# Fitting a minibinder to a hemerythrin-like protein

A protein surface that mixes carboxylates, amides and hydrophobic side chains poses an awkward problem: a binder has to cover the greasy parts without stranding polar groups away from water. Here that surface belongs to a hemerythrin-like domain-containing protein from Halotalea alkalilenta, and the binder is a helical miniprotein of 66 residues.

Target sequence: MQTTSQLRQDHANMARLLHVLSLKQRSLVEGQRPNFRLVREVIDYILDYMEEFMIPLETLCGDRMVEQDAQAAELVNRLARDYTELRQRLSLVSEDLDSILNDVVIPIDRFADRLRDYIEAHRAYLRIEREEFFPLIEQRLSEAEYHQLCDALLSDAEGRLSELKHEYPQLYREFREAPEAA

Starting binder: SREERRRRRRERYRAAGGEDRAEYIAALRELAKVIFTDSADEDRFIFIDSRALGLTPSELRSKLGI

Here is the predicted structure of the unmutated complex.
């Protein structure tokens, strides 16, 4: 059982969502109009998921690894910079999408380009996570240390996770515990 | 910000009349088809989107038919 099994499942879910967006980007390039409401909801879900779960947990893991081994800092800093970059690209996509959904005319070629650039940046981020960051976590953090960091996240994010405990007991248990067979 | 994004989603959902709200629910069902691989994925989706829409988890499950 890998310590990071839940992170790897979440990573796979992000890759599937980026694939949906890439199909919509291809439709735009081919002159078709995709379901922009679906695109809006996919992007909002990605942002919530990344900012409520993925990034906070990765940040705690990265900080712990750097405390134990300063050589981890290069990868951790690279991930932080890469996320800042992709977040900026996603903001540009969000702005154009808000305009589209409010019937404000915008250059559709610009939106398609911004969407492509965001997808490429996020896919690059996912690749570094899978190929470098998750293996480093597995190598440097024990299962007990990983769960301690998960508990620290819950303690620091009262508003984010207290609703989980009350409304989603199964999900709360799985977020706090090592993953079982998915 | 996250709070502003959620406020906007709630406004879109609540401001929409019947067919527009049905379109939002249909979009959420399409999204759910992409991410559901087990009950944990469903619970994560319900947790995130019920908060974003200003619904209880039970209300959202009811709207989605799950």
């Amino acid at each position: 059982m890998q310590t990071t099994s839940q992170l790897r499942q979440d990573h796979a879910n992000m890759a599937r969502l980026l694939h949906v967006l890439s199909l919509k980007q291809r439709s735009l390039v081919e002159g078709q109009r995709p379901n922009f409401r679906l695109v809006r909801e996919v992007i909002d879900y990605i942002l919530d998921y990344m900012e409520e779960f993925m990034i906070p947990l990765e940040t705690l893991c990265g900080d712990r690894m750097v405390e134990q081994d300063a050589q981890a800092a290069e990868l951790v800093n690279r991930l932080a910079r890469d996320y800042t970059e992709l977040r900026q690209r996603l903001s540009l996509v969000s702005e154009d999408l808000d305009s589209i959904l409010n019937d404000v005319v915008i250059p559709i070629d610009r939106f398609a380009d911004r969407l492509r650039d965001y997808i490429e940046a996020h896919r690059a981020y996912l690749r570094i996570e899978r190929e470098e960051f998750f293996p480093l976590i597995e190598q440097r953090l024990s299962e007990a240390e990983y769960h301690q960091l998960c508990d620290a996240l819950l303690s620091d994010a009262e508003g984010r996770l207290s609703e989980l405990k009350h409304e989603y007991p199964q999900l709360y248990r799985e977020f706090r515990e090592a993953p079982e067979a998915a | 910000s996250r709070e502003e994004r959620r406020r906007r989603r709630r406004e879109r959902y609540r401001a929409a009349g019947g067919e527009d709200r049905a379109e939002y629910i249909a979009a959420l069902r399409e999204l759910a088809k992409v991410i559901f691989t087990d009950s944990a994925d469903e619970d994560r989706f319900i947790f995130i989107d019920s908060r974003a829409l200003g619904l209880t988890p039970s209300e959202l499950r009811s709207k989605l038919g799950i």

All structures and changes in binding below are computed, and none is measured. Each trial makes its replacements in the best binder so far, called the reference, and is compared with it. The first reference is the starting binder, which has no reliably predicted position on the target.

## Trial 1: E30A/S39E/D43S

The E30A/S39E/D43S variant's predicted affinity is lower than that of the reference. The binder loses carboxylates at position 30 in helix 2 and position 43 in helix 3, and gains one at 39. Neither design docks convincingly, so contacts cannot explain the drop. The starting binder stays.

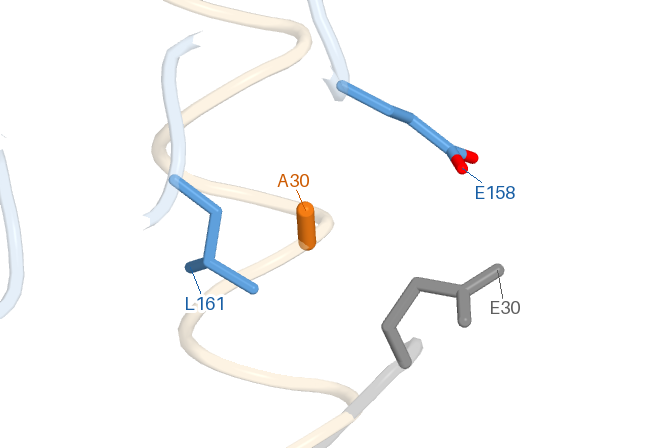
E30A near target E158 and L161, with the old binder laid onto the new pose; in close-ups the old side chain is gray, the new one orange and target residues blue. Here and below, any dashes link polar atoms that lie close in one sampled model; the text counts only contacts that most of the models share.

## Trial 2: L31I/S39P/D49E

L31I/S39P/D49E yields a binder predicted to be about equivalent to the reference. It moves a hydrophobic branch in helix 2, puts proline at the start of helix 3 and lengthens an acid further along. The binding position remains uncertain, and nothing is carried forward.

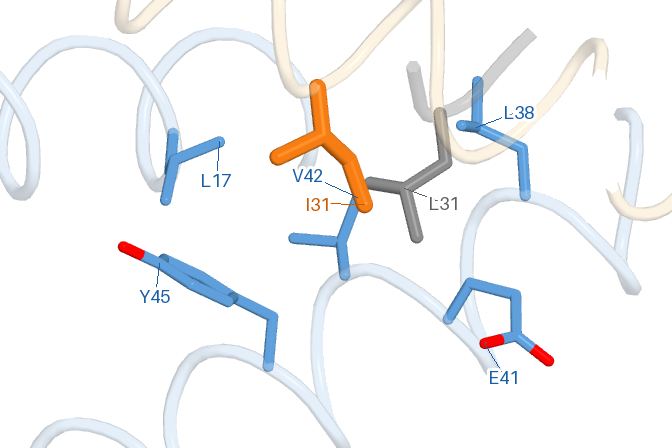
L31I with target L17, L38, E41, V42 and Y45.

## Trial 3: L31I/D41S/R44K

Should the binder carry L31I/D41S/R44K, its affinity is expected to rise sharply. A defined complex now appears. In binder helix 2, I31 rests against target E41, V42 and Y45. In helix 3, S41 hydrogen-bonds to target N13, while K44 forms a salt bridge with target D10 and lies against Y49, F53 and L171.

Lysine plausibly suits this spot because its methylenes cover hydrophobic surface while its tip pairs with an acid. No replacement can take individual credit, though L31I was not enough alongside its trial 2 partners. This variant becomes the reference.

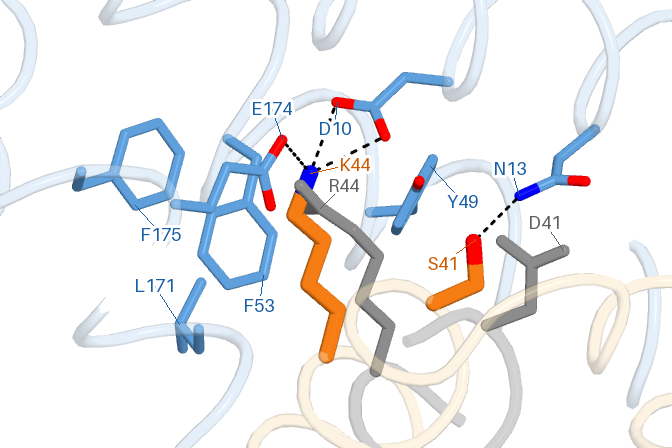
R44K and D41S with target D10, N13, Y49, F53, L171, E174 and F175.

## Trial 4: E30D/D38E/K44F

E30D/D38E/K44F leaves the binder much weaker in prediction, with no dependable docking position. In the reference, binder E30 leans on target L38, loop residue D38 grazes target Q9, and K44 pairs with target D10. Phenylalanine could cover hydrophobic surface but cannot supply that salt bridge, a plausible cost that is not separable from the other changes. The reference stays.

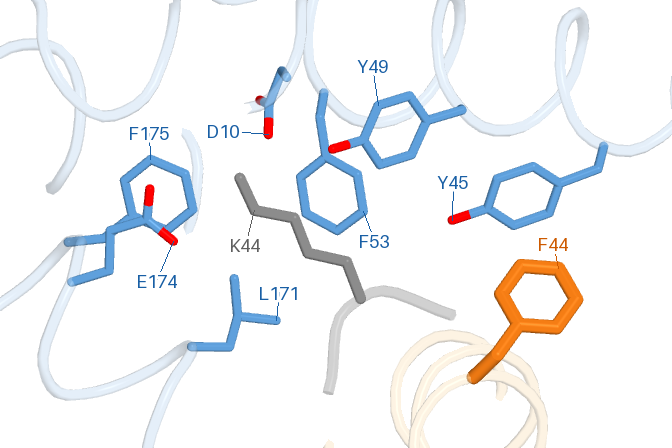
K44F laid onto the earlier pose, with target D10, Y45, Y49, F53, L171, E174 and F175.

## Trial 5: D38T

The binding outlook for D38T is likely very positive. Where the aspartate in this binder loop only brushed target Q9, threonine hydrogen-bonds to target Q6 and nestles against it. Binder T37 also gains contact with target Q9 and N13, and binder Y24 with target R37.

This lone replacement earns the credit. A small, neutral hydroxyl-bearing side chain probably settles among the target's amides more easily than a strongly hydrated carboxylate. T38 is carried forward.

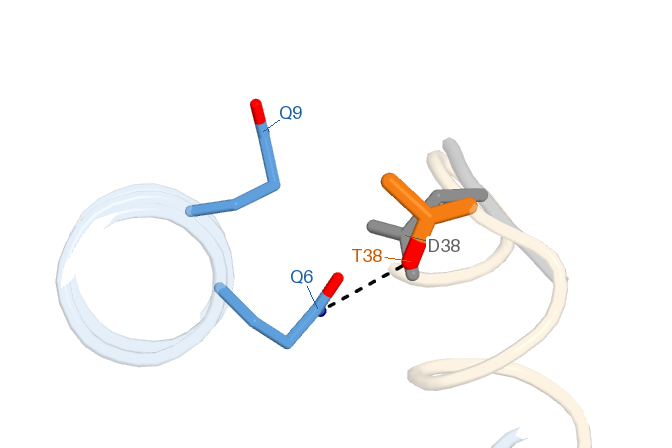
D38T with target Q6 and Q9.

## Trial 6: R6A/K44E/R51H

The R6A/K44E/R51H variant appears to have far lower computed affinity than the reference. Binder R6 in helix 1 and R51 in helix 3 both form salt bridges with target E52 in the reference, and K44 pairs with target D10 and E174. Removing two full positive charges and reversing another probably spoils the match to this acidic surface. No reliable complex emerges, and the reference stands.

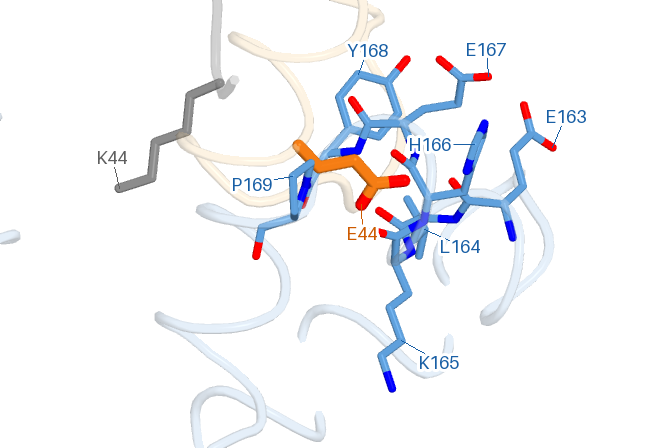
K44E laid onto the earlier pose, with target E163, L164, K165, H166, E167, Y168 and P169.

## Trial 7: A27I/I35V/I48L

A27I/I35V/I48L yields a binder predicted to be tighter. In binder helix 2, I27 puts a larger side chain against the same target residues as alanine did: R37, L38 and E41. V35 keeps the backbone hydrogen bond to target N13 and the contacts with N13 and L17, but no longer reaches Y45. In helix 3, L48 adds target E52 to the position's existing neighbors, Y45, D48, Y49 and F53.

Elsewhere, binder E23 gains a salt bridge with target R37, while binder Y24 loses touch with that arginine and binder R12 no longer sits unfavorably close to it. Better distribution of hydrophobic bulk may explain the gain, though this trial cannot apportion it. All three replacements enter the reference.

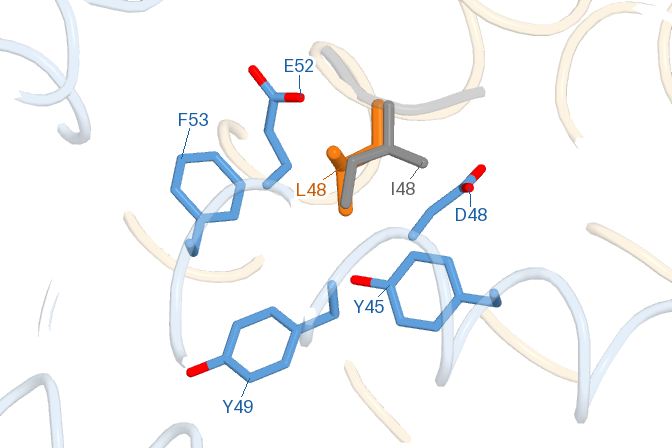
I48L with target Y45, D48, Y49, E52 and F53.

## Trial 8: I31N/T37H/F45I

With I31N/T37H/F45I, affinity is expected to fall steeply. The modelled binder no longer finds a clear position. In the reference, binder I31 and F45 both touch target Y45, and loop residue T37 hydrogen-bonds to target Q9 and N13. Asparagine makes a hydrophobic contact polar, histidine may crowd the loop, and isoleucine removes an aromatic ring. Any of these could contribute, and none is kept.

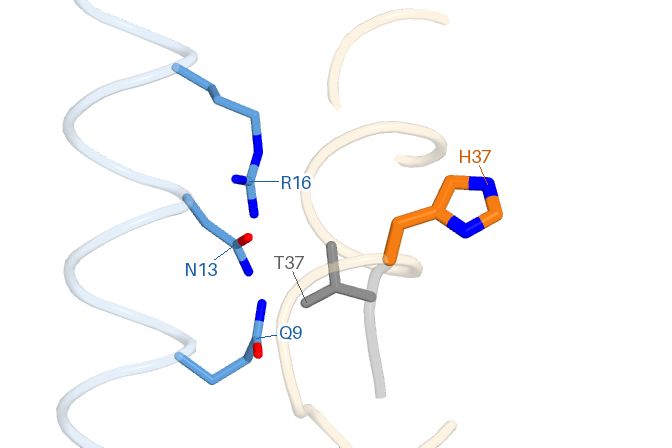
T37H laid onto the earlier pose, with target Q9, N13 and R16.

## Trial 9: R2E/R14E/Y24K

R2E/R14E/Y24K leaves a far weaker predicted binder, with uncertain docking. In the reference, binder R2 pairs with target E52 and hydrogen-bonds to the backbone of E51. Binder Y24 lies against target E41 and hydrogen-bonds to it, while R14 has no consistent partner. Charge reversal at position 2, facing acids, is one suspect, but the loss belongs to the set. The reference is unchanged.

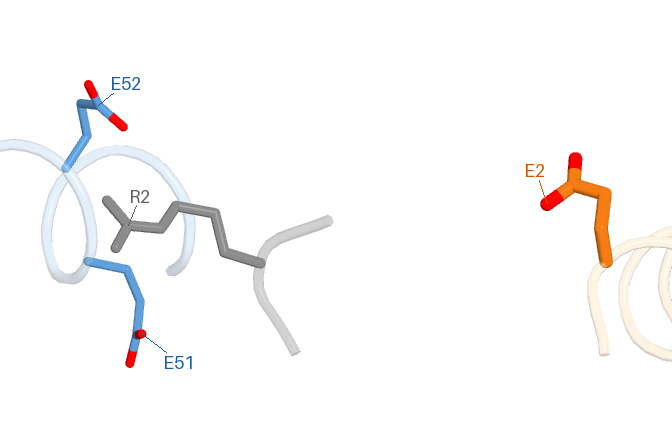
R2E laid onto the earlier pose, with target E51 and E52.

## Trial 10: R6I/A15S/Y24K

For R6I/A15S/Y24K, the predicted binding outlook is strongly negative. Binder A15 in helix 1 has no lasting target contact to lose. Isoleucine at 6, however, cannot keep the salt bridge to target E52, and lysine at 24 removes the ring beside target E41. The variant cannot be placed reliably and is dropped.

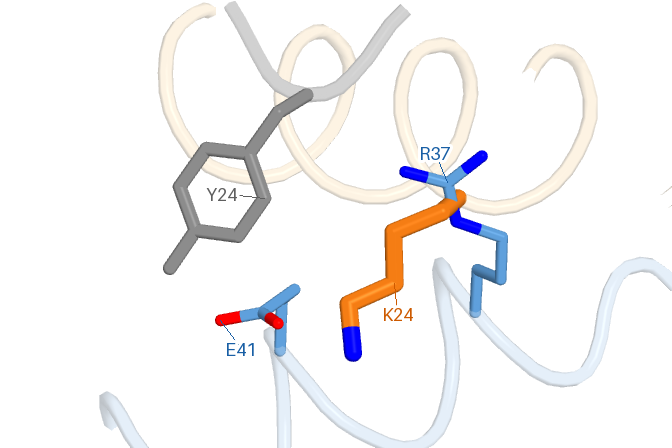
Y24K laid onto the earlier pose, with target R37 and E41.

## Trial 11: R6I/Y24K/F36V

Compared with the reference, R6I/Y24K/F36V has much lower predicted affinity. The binder docks in a shifted position. Its K24 forms a salt bridge with target E41, but I6 has no steady partner, and neither F36 nor V36 in the loop engages the target consistently. Binder R5, R12 and S39 lose contact with target D44, R40 and Q170, respectively. The new ion pair apparently cannot offset the losses, so the reference stays.

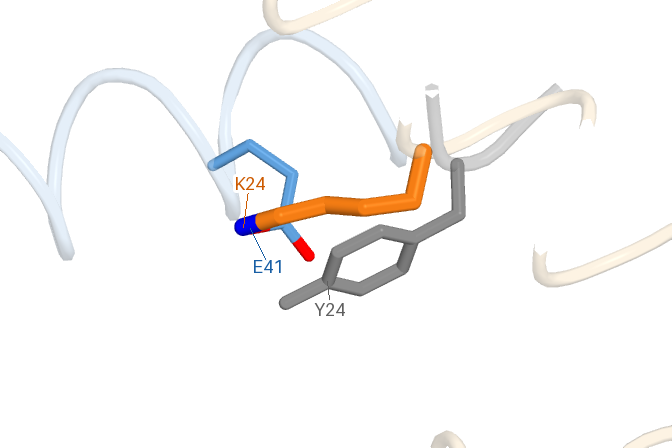
Y24K with target E41, with the old binder laid onto the new pose.

## Trial 12: R2E/R6I/R21Q

R2E/R6I/R21Q yields a much looser binder in the model. The binder shifts, its E2 pairing with target R87 and hydrogen-bonding to S91. Binder I6 touches target L47, and Q21 in helix 2, previously an unengaged arginine, hydrogen-bonds to the backbone of target E52.

These contacts come at the expense of the salt bridges from binder R2 and R6 to target E52 and from binder E23 to target R37. Hydrogen bonds from binder V35 and S41 to target N13 also go. New contacts can simply reflect a displaced binder, and this variant is set aside.

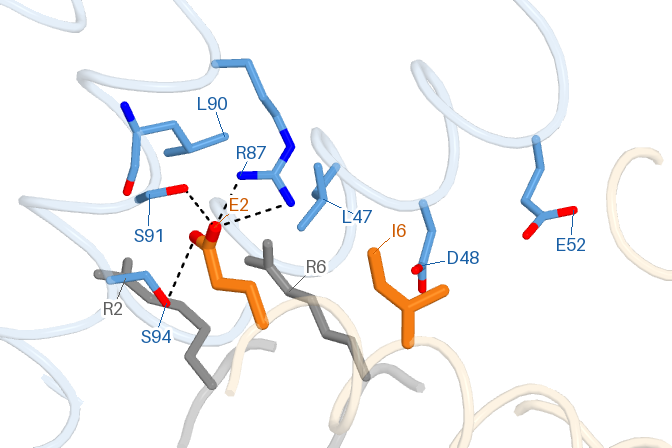
R2E and R6I with target L47, D48, E52, R87, L90, S91 and S94, with the old binder laid onto the new pose.

## Trial 13: G17S/T38S/S41D

If the binder carries G17S/T38S/S41D, its affinity is predicted to fall. Binder loop position 17 stays clear of the target. S38 loses threonine's hydrogen bond to target Q6 and its contact with Q9, suggesting that a hydroxyl alone is insufficient. Binder S41 hydrogen-bonds to target Q6, D10 and N13, whereas D41 bonds to Q9 and N13 and may be repelled by D10. Binder V35 also loses its backbone bond to target N13. The causes are entangled, and the reference stays.

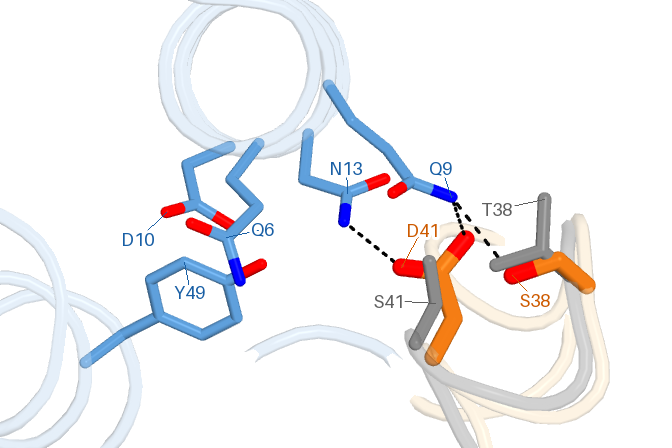
S41D and T38S with target Q6, Q9, D10, N13 and Y49.

## Trial 14: V35I

V35I leaves the binder weaker by prediction. Restoring isoleucine in helix 2 keeps the contacts with target N13 and L17 and again reaches Y45. However, binder I31 loses target Y45, and binder F47 loses target E52. The extra carbon seems to disturb the neighbors' fit. This isolated reversal suggests that valine contributed in trial 7, and V35 is retained.

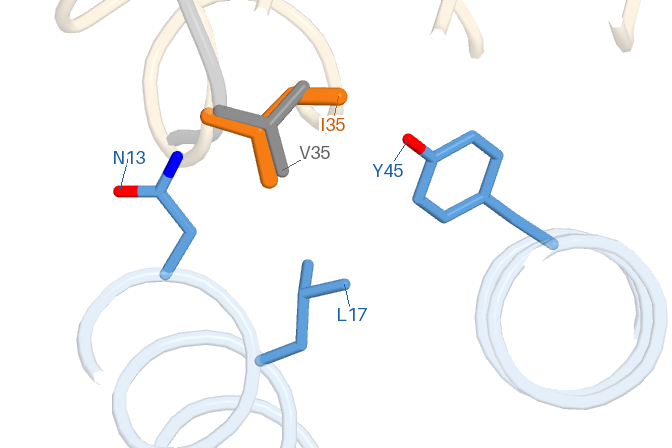
V35I with target N13, L17 and Y45.

## Trial 15: R5H/E23Y/S50H

The binding outlook for R5H/E23Y/S50H is likely very negative. In the reference, binder R5 pairs with target D48, although it also sits near the like-charged R87. Binder E23 pairs with target R37, and S50 in helix 3 hydrogen-bonds to target Y168. Rings replace all three, probably giving up the salt bridges and perhaps crowding the serine's spot. Docking becomes unreliable, and none is kept.

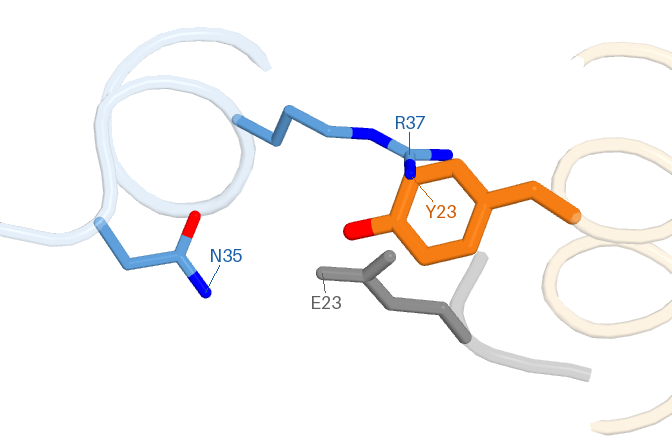
E23Y laid onto the earlier pose, with target N35 and R37.

## Trial 16: R6I

The R6I variant's predicted affinity is far below that of the reference. Binder helix 1 gives up a salt bridge to target E52, and no trustworthy complex remains. Lost charge pairing is the likely reason, and fits the alanine variant in trial 6 too. Because R6I is so costly alone, trials 10 to 12 say little about its companion replacements. R6 stays.

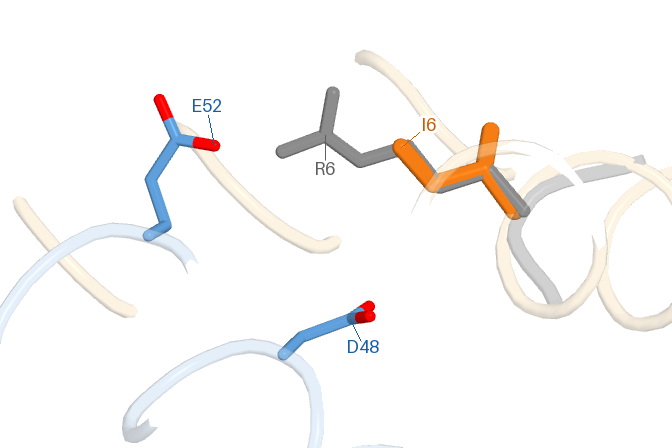
R6I laid onto the earlier pose, with target D48 and E52.

## The resulting design

The best design is the one from trial 7, carrying A27I/L31I/I35V/D38T/D41S/R44K/I48L. It has a confidently modelled interface and is predicted to bind far better than the start.

Final binder: SREERRRRRRERYRAAGGEDRAEYIAILREIAKVVFTTSASEDKFIFLDSRALGLTPSELRSKLGI

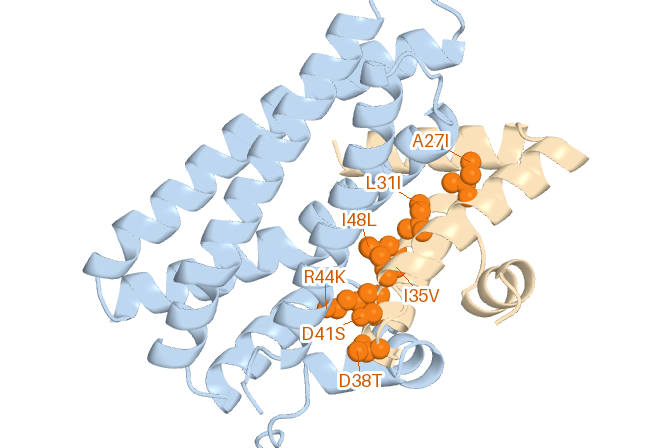
The whole final complex, with the target pale blue, the binder pale orange and side chains that differ from the start as orange spheres.

## What this target wants from a binder

The predictions favor positive charge along binder helix 1, where R2, R5, R6, R9 and R12 face target E41, D44, D48 and E52. Only R6 is tested alone. Binder K44 combines charge pairing to target D10 and E174 with hydrophobic contact, while E23 complements target R37.

They also favor closely fitted hydrophobic side chains: binder I27, I31, V35, F45, F47 and L48, over target L17, L38, V42, Y45, Y49 and F53. Size matters at 35, where valine beats isoleucine. Against target Q6, Q9, D10 and N13, the preference is for small, neutral hydrogen bonders at binder T37, T38 and S41, with the clearest evidence for T38.

The predictions argue against isoleucine at binder position 6, aspartate at 38 and extra bulk at 35. Less certainly, since these were changed in groups, they discourage acids at binder positions 2, 41 and 44 and a polar side chain at 31.